The target was a DUF4248 domain-containing protein from Bacteroidales, possibly a single domain of it. Its site combined helical segments near both ends of the chain with the loops that follow them.

Target sequence: MRKQSKVFIKKTFYYMNEPNFRIRPYSKRELAKLYFPDTNNEESAIANLRNLMKHNPDLITELKKAYYKPHNKTFTPKQTGIIVQYLGEP

Starting nanobody: QVQLQESGGGLVQPGGSLRLSCAASGGDDSIVYMSWVRQAPGEGREWVSSIFVYTDATFYADSVKGRFTIARDNVKNTLYLLMDSLKSDDTAVYYCAKGSIVRGRPRLYHWGQGTQVTVSS

A model of the two together, with the target as the first chain:
């Protein structure tokens, strides 16, 4: 949360680009491939996403509030939106 | 296409209060935050406040912290900026904007046309 406030400092450039990523339900496999497209092994991509999320404790806290369990196979739209808030779009 | 419409600006004396509103229409499932950004005459745009739509986390520029409150009403799909203890330095056009985070940087995809706030005696 503290790091995110610096993102909004006035020297940040604003872009008028249209987004390519949609907030919707994703399987863990699907989202992991998006974040790690160069990782051929799907289980390795899922592990990479898990490790990235684990190293962001604020993300984990917010996901738990949104009823996320580590063994779930899918992310709800709200959970995906929280992930994008902390990790950015894939 | 998302449409953003600001309202609630006006002329107010120092120490006064205003509530700005931003009505959002049109669907966009690609945004994670909404912001207020202001621009004083002859100056660049200055970020004021943001709220993340999925966590309701709020952030404020140091210049407005403690005086301004950002809030969102999901039912009305409306963003608010409650401004208290207004100073002449708060005089600006206030814009509502919404966007996402891409590679660690904010991207504001949609902007309103702005509403004028003037703080003077």
């Amino acid at each position: 949360m503290r790091k995110q406030s610096k993102v909004f400092i006035k020297k940040t450039f604003y872009y008028m680009n249209e987004p390519n990523f949609r907030i919707r339900p994703y399987s863990k496999r699907e989202l992991a491939k998006l974040y790690f497209p160069d990782t051929n092994n799907e289980e390795s991509a899922i592990a990479n996403l898990r490790n990235l999320m684990k190293h962001n404790p604020d993300l984990i806290t917010e996901l738990k509030k949104a009823y996320y369990k580590p063994h779930n196979k899918t992310f709800t739209p709200k959970q995906t939106g929280i992930i994008v808030q902390y990790l950015g779009e894939p | 296409q998302v449409q953003l419409q600001e309202s609630g600006g006006g002329l107010v004396q120092p120490g006064g209060s205003l509530r700005l509103s931003c009505a959002a229409s049109g669907g966009d499932d690609s945004i994670v935050y909404m912001s207020w950004v202001r621009q004083a005459p002859g100056e660049g745009r200055e970020w004021v406040s943001s709220i993340f739509v999925y966590t309701d986390a709020t952030f404020y520029a140091d210049s407005v912290k403690g005086r301004f409150t950002i809030a969102r009403d999901n039912v009305k799909n409306t963003l608010y900026l409650l401004m208290d203890s207004l100073k002449s330095d708060d005089t600006a056009v206030y814009y509502c904007a919404k966007g996402s985070i891409v590679r660690g940087r904010p991207r504001l995809y949609h902007w309103g046309q702005g509403t004028q706030v003037t703080v003077s005696s």

All structures and effects described here came from a structure prediction model, and real binding may differ. Numbering is sequential along each chain rather than by an antibody scheme, and residues are the nanobody's unless assigned to the target.

At the start, CDR1 lay against the target's loop around Arg22, CDR2 against its helices at Phe8 and Gln85, and CDR3 against its Tyr14 and Glu89. Each design was compared with the parent sequence, the best so far, from which it was made.

The first design changed Thr55 to Gln, Ala57 to Arg and Tyr109 to Leu. Thr55 had hydrogen-bonded to target Gln85, which Ala57 grazed, and Tyr109 had rested on target Pro19. A far weaker binder was expected, with no reliable placement on the target. Longer side chains may have crowded target Gln85, but the three effects could not be separated.

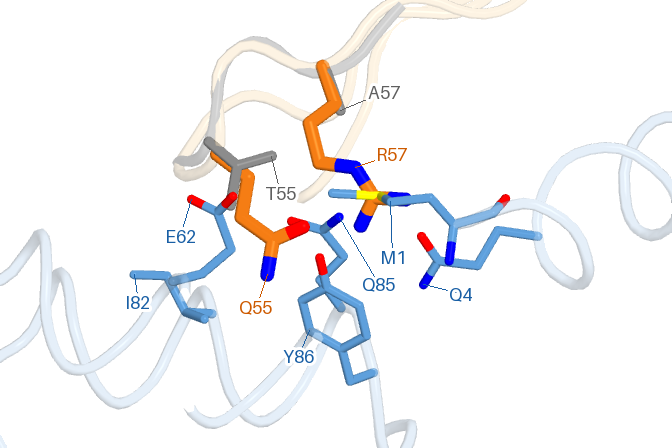
Thr55 to Gln and Ala57 to Arg, laid onto the parent's pose near target Glu62 and Gln85, with old side chains gray, new ones orange and target residues blue. Throughout, dashed lines are the polar contacts of just the one model drawn; the discussion ignores those that don't recur across predictions.

Ile101 to Val shortened a residue that touched target Gly88 and shared a backbone hydrogen bond with target Glu89. This design was expected to be a weaker binder, and its pose was uncertain. Valine can make the same backbone bond, so lost side-chain packing was the likelier cause.

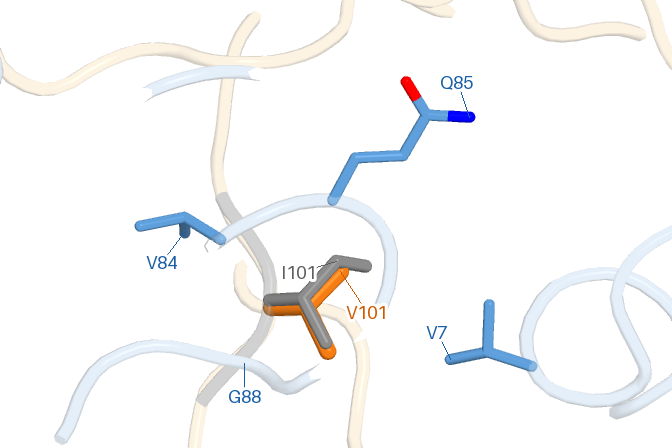
Ile101 to Val, near target Val84, Gln85 and Gly88.

Tyr54, which lay against target Ile23, Lys78 and Gly81, was next changed to Arg. The prediction was a much weaker binder with no well-defined pose. Arginine probably fitted poorly where a flat ring had covered the helix at a glycine, and it brought positive charge toward a lysine.

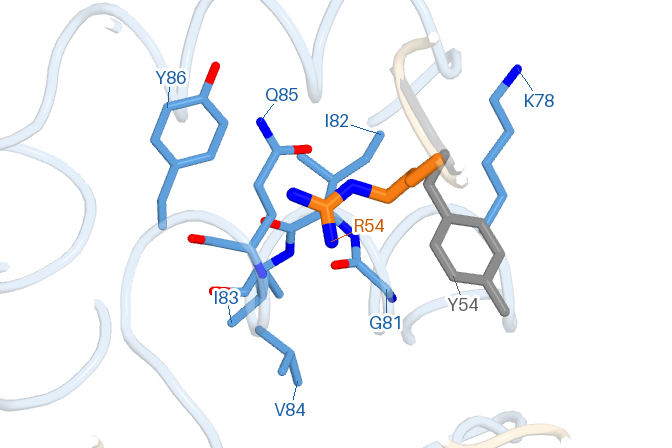
Tyr54 to Arg, laid onto the parent's pose near target Lys78 and Gly81.

Ala57 to Ser added a hydroxyl in CDR2, at the fringe of target Gln85. The design was expected to be a stronger binder and became the parent sequence. Ser57 only brushed target Gln85 and Tyr86, while Pro106 gained contact with target Phe8. A small polar group may suit this edge, though its own contacts explained little.

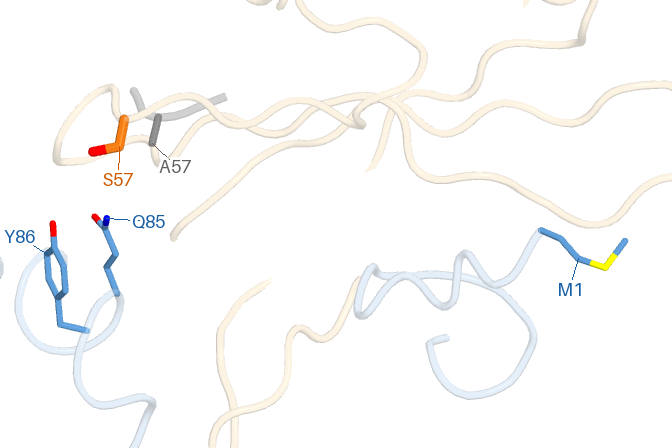
Ala57 to Ser, beside target Gln85 and Tyr86.

Ile101 to Phe, at target Gly88, was paired with His110 to Ser, where the histidine had no stable partner. Expected binding was about unchanged, and the parent sequence stayed. Phe101 kept the backbone bond and also reached target Val7 and Gln85, suggesting room for a larger hydrophobic residue.

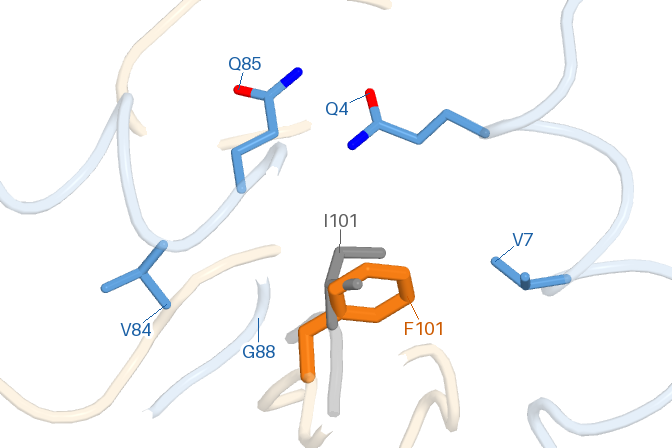
Ile101 to Phe, among target Val7, Gln85 and Gly88.

Ile31 to Phe came with Arg107 to Thr. Ile31 had skimmed target Ile23, and Arg107 made no lasting contact in this parent. Expected to be a stronger binder, the design was carried forward. Phe31 remained peripheral, but Thr107 met target Tyr14 and Met16, whose backbones now hydrogen-bonded to those of Pro106 and Leu108, respectively. Closer pairing of CDR3 with this loop plausibly helped, though neither substitution was tested alone.

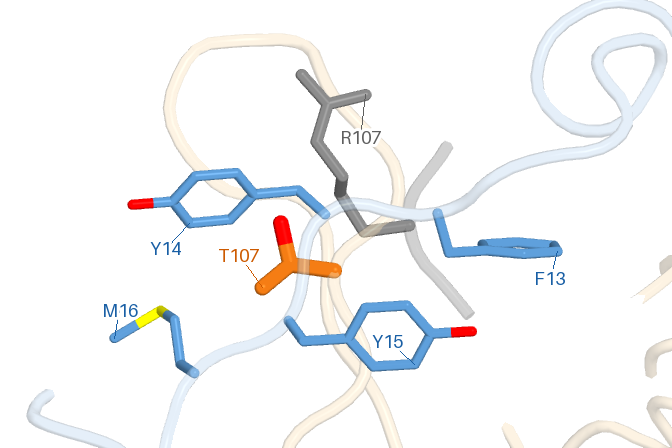
Arg107 to Thr, along target Phe13 through Met16.

Phe52 to Gln replaced a CDR2 ring lodged among target Gln4, Phe8 and Gln85. The result was expected to be a far weaker binder and could not be placed with confidence. A flexible amide presumably could not replace a ring bridging the two ends of the target chain.

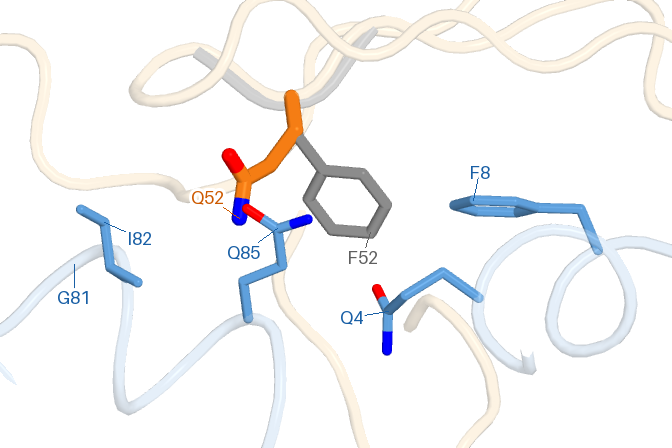
Phe52 to Gln, laid onto the parent's pose near target Gln4, Phe8 and Gln85.

Another design changed Phe52 to Ile and Phe59 to Gly, the latter ring having covered target Gln4, Ser5 and Phe8. Predicted binding fell sharply, and no dependable pose emerged. Losing both rings probably stripped CDR2 of much of its packing surface.

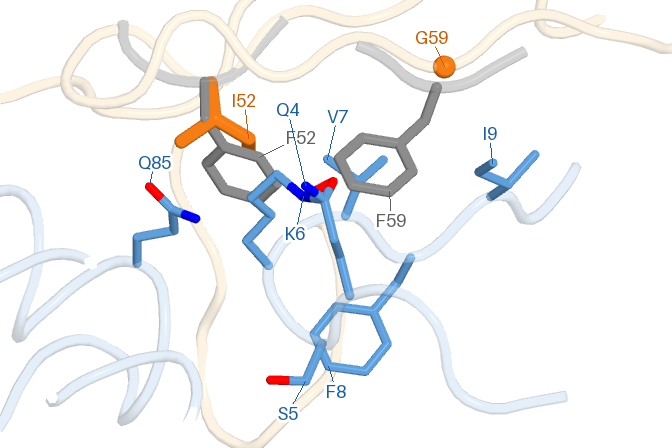
Phe52 to Ile and Phe59 to Gly, near target Gln4, Phe8 and Gln85.

Tyr33 to Ile and Thr58 to Ile were combined with a reversion, Thr107 to Arg. Tyr33 had touched target Phe8, Thr107 had touched target Tyr14 and Met16, and Thr58 had no regular contact. This was expected to be a stronger binder and became the parent sequence. Ile33 lightly met target Ile9, Ile58 stayed off the target, and Arg107 kept the contact with target Met16. Framework Trp47 exchanged target Phe8 for Lys6, Ile9 and Lys10. The smaller residue at 33 may have let that helix settle differently, but no variant isolated it.

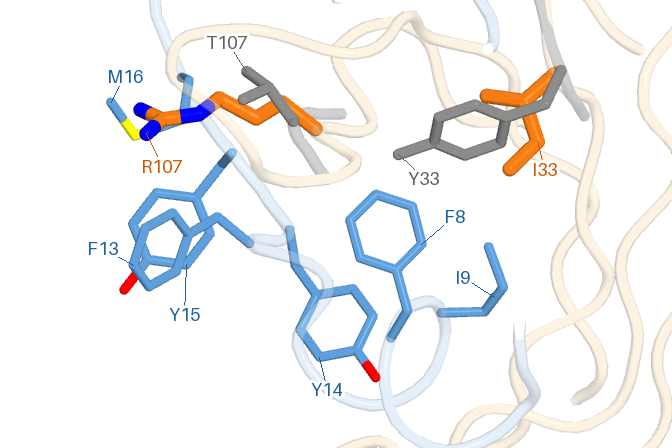
Thr107 to Arg and Tyr33 to Ile, with target Phe8, Ile9, Tyr14 and Met16.

Next came Phe59 to Gln, Arg103 to Trp and Arg107 to Val. Phe59 had spanned target Gln4, Ser5, Lys6 and Ile9, Arg107 had met target Met16, and Arg103 had been free. A weaker binder was expected. In a shifted pose, Gln59 touched target Ser5 and Phe8, Val107 touched target Tyr14, and Trp103 found no partner. Asp29 lost its salt bridge to target Arg22, which Asp28 took over, and its backbone bond to target Ile23. Removing the ring at 59 may have contributed to the slip.

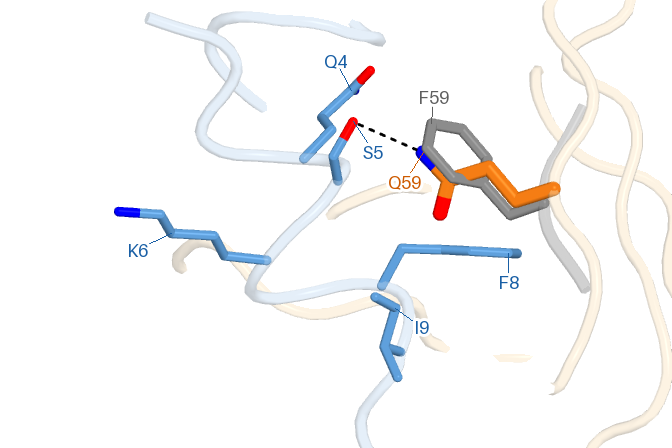
Phe59 to Gln, against target Ser5, Phe8 and Ile9.

Val102 to Tyr and His110 to Leu altered a contact with target Glu89 and a hydrogen bond that His110 now made to target Glu18. The pair was expected to give a weaker binder. Tyr102 scarcely reached its glutamate, Leu110 disengaged, and Asp29 again lost its contacts. Leucine's inability to form that hydrogen bond was one plausible cost.

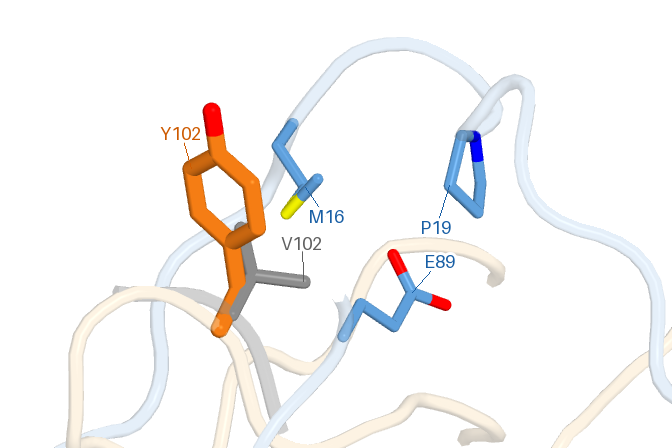
Val102 to Tyr, near target Met16, Pro19 and Glu89.

Tyr109 to Arg replaced a ring lying on target Glu18 and Pro19. The design was expected to be neither a stronger nor a weaker binder, and was not kept. The pose moved, with Arg109 touching target Asn20 and forming a salt bridge to target Glu89. That gain may have offset packing lost by Trp47 and Phe52.

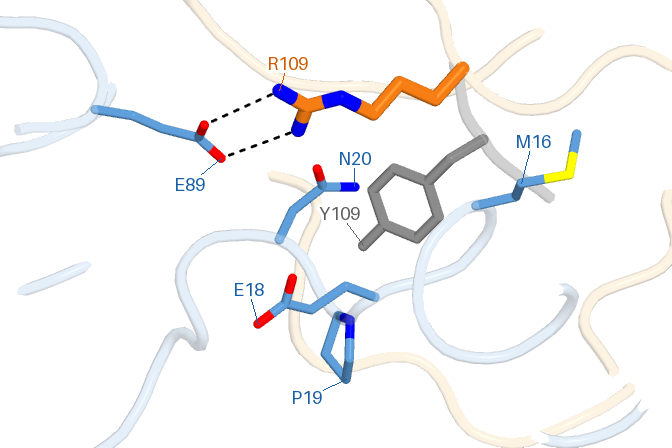
Tyr109 to Arg, with target Pro19, Asn20 and Glu89.

Phe59 to Gln, on the target's N-terminal helix, was then joined by Ser100 to Leu and Leu108 to Val. Ser100 had hydrogen-bonded to target Glu89, while Leu108 had lain on target Thr12 and Tyr14 and bonded to the backbone of target Phe13. A far weaker binder was predicted. The pose changed, Gln59 and Val108 lost contact, and Leu100 touched target Pro19 and Glu89 without a hydrogen bond. Several supports seemed to have gone at once.

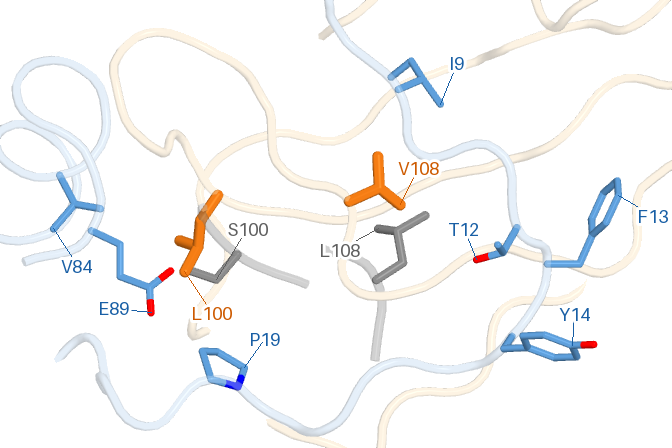
Ser100 to Leu and Leu108 to Val, near target Thr12, Tyr14 and Glu89.

Ser50 to Trp accompanied Ile101 to Thr. Ser50 had just reached target Ile9, whereas Ile101 had nestled against target Phe8, Gln85 and Gly88. This was expected to be a weaker binder. The nanobody shifted, and Trp50 made no consistent contact. Thr101 gained a hydrogen bond to the backbone of target Gln85 but packed only against target Gly88. As with valine, reduced hydrophobic bulk may have mattered, although the tryptophan could also have been responsible.

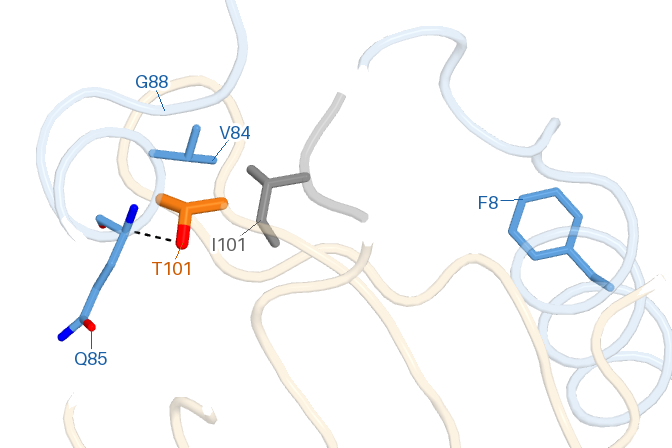
Ile101 to Thr, among target Phe8, Gln85 and Gly88.

Asp29 to Gln, Gly104 to Ile and Leu108 to Met changed, respectively, the partner of target Arg22, a glycine grazing target Phe8, and the leucine on target Tyr14. The expected result was a much weaker binder. Neither Gln29 nor Ile104 held the target, and Met108 only skimmed its loop. Both the lost charge and the looser packing probably counted.

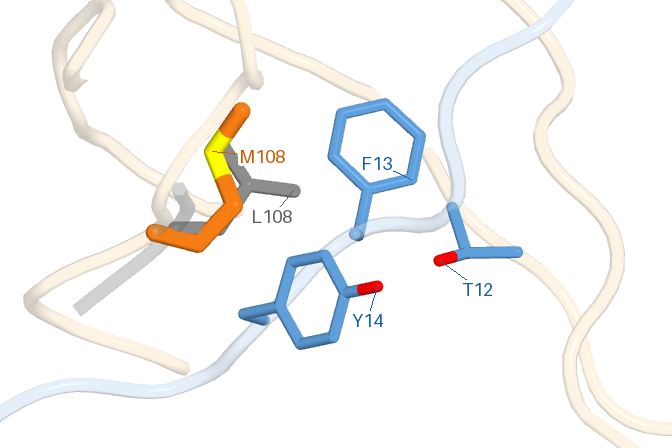
Leu108 to Met, beside target Thr12, Phe13 and Tyr14.

Tyr54 to Leu, over target Gly81, was made with Pro106 to Tyr. The proline had fitted against target Phe8, Ile9 and Thr12, with a backbone bond to target Phe13. This design was expected to be a far weaker binder, and its placement was unresolved. Either losing the ring at 54 or crowding the proline's niche could have been the cause.

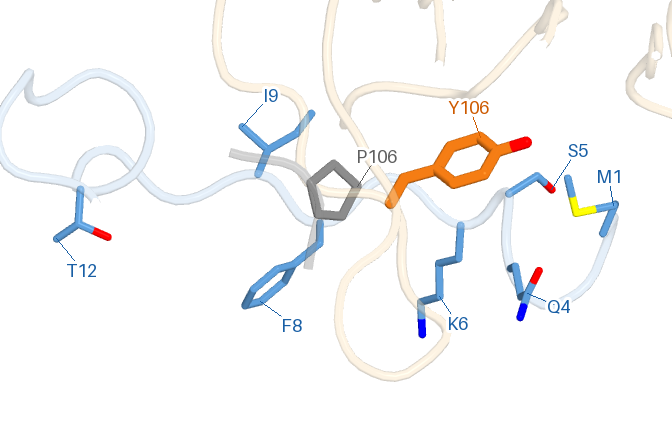
Pro106 to Tyr, near target Phe8, Ile9 and Thr12.

Asp29 to Glu lengthened the acid facing target Arg22, while Tyr109 to His shrank the ring on target Glu18 and Pro19. Together they were expected to make a weaker binder. The pose moved and neither new residue held a contact, hinting that negative charge alone was not enough at 29.

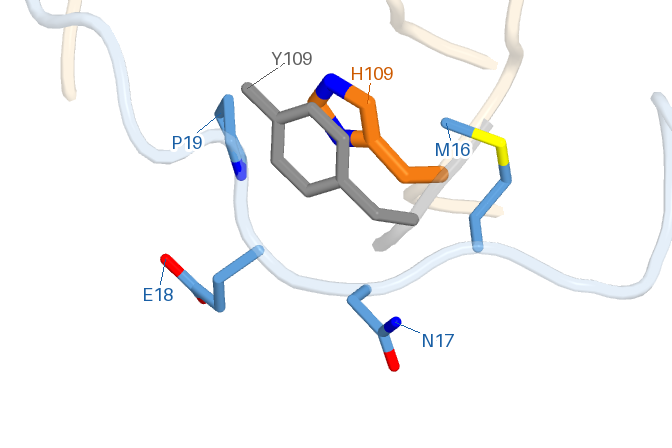
Tyr109 to His, by target Glu18 and Pro19.

Tyr109 to Leu was then made alone at that same loop contact. A weaker binder was predicted. Leu109 kept target Pro19 but lost target Glu18, and Asp29 came away from its partners. Leucine apparently offered neither tyrosine's breadth nor arginine's compensating salt bridge.

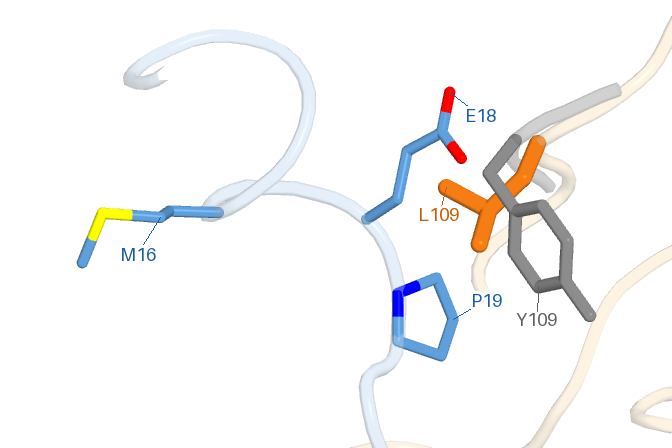
Tyr109 to Leu, by target Met16, Glu18 and Pro19.

Tyr54 to Phe, removing the hydroxyl from the ring on target Ile23, Lys78 and Gly81, was combined with Tyr109 to Leu. This too was expected to be a weaker binder than the parent sequence. Phe54 kept the tyrosine's contacts, while Leu109 and Asp29 behaved as in the previous design, so the leucine could have accounted for the decline.

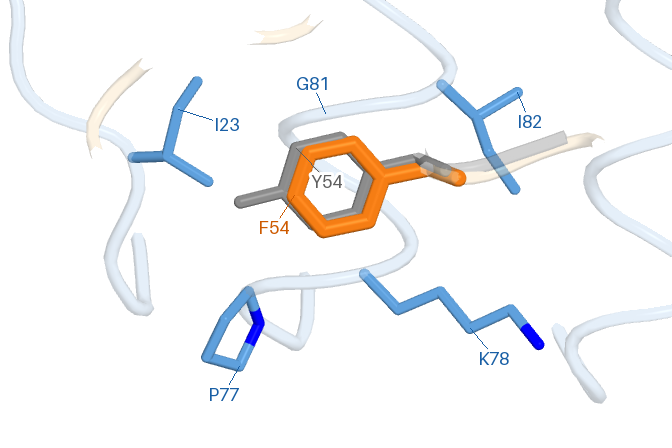
Tyr54 to Phe, against target Ile23, Lys78 and Gly81.

The best design overall was the ninth, expected to be a far stronger binder than the start, with a confidently predicted interface. It carried Ile31 to Phe, Tyr33 to Ile, Ala57 to Ser and Thr58 to Ile.

Its sequence: QVQLQESGGGLVQPGGSLRLSCAASGGDDSFVIMSWVRQAPGEGREWVSSIFVYTDSIFYADSVKGRFTIARDNVKNTLYLLMDSLKSDDTAVYYCAKGSIVRGRPRLYHWGQGTQVTVSS

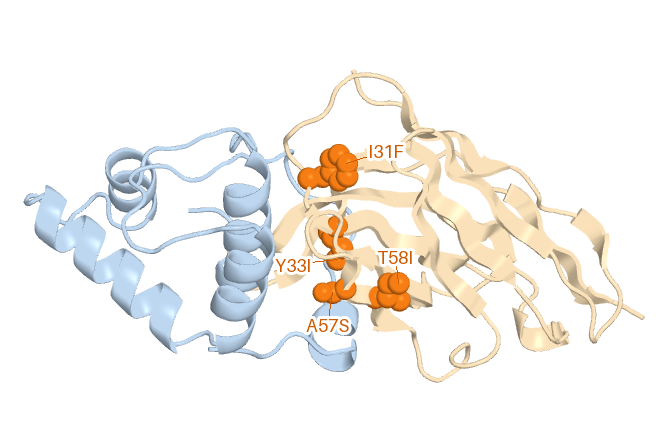
The final complex, with the target pale blue, the nanobody pale orange and side chains differing from the start as orange spheres.

Those substitutions made little direct contact, and seemed instead to help other residues seat. Against the target's helices, the predictions favored aromatic rings at 47, 52, 54 and 59, with Thr55 bonding to target Gln85 and a small serine at 57. Along the target's long loop they favored Asp29 opposite target Arg22, and Pro106 and Leu108, which combined packing with backbone hydrogen bonds. Near the target's glutamates they favored hydrogen bonding from Ser100 and His110, a sizeable hydrophobic residue at 101, and tyrosine or arginine at 109. They argued against glutamine at 52, arginine at 54, valine at 101 and leucine at 109 and, on the less direct evidence of combined substitutions, against disturbing Asp29, Phe59, Pro106 or Leu108.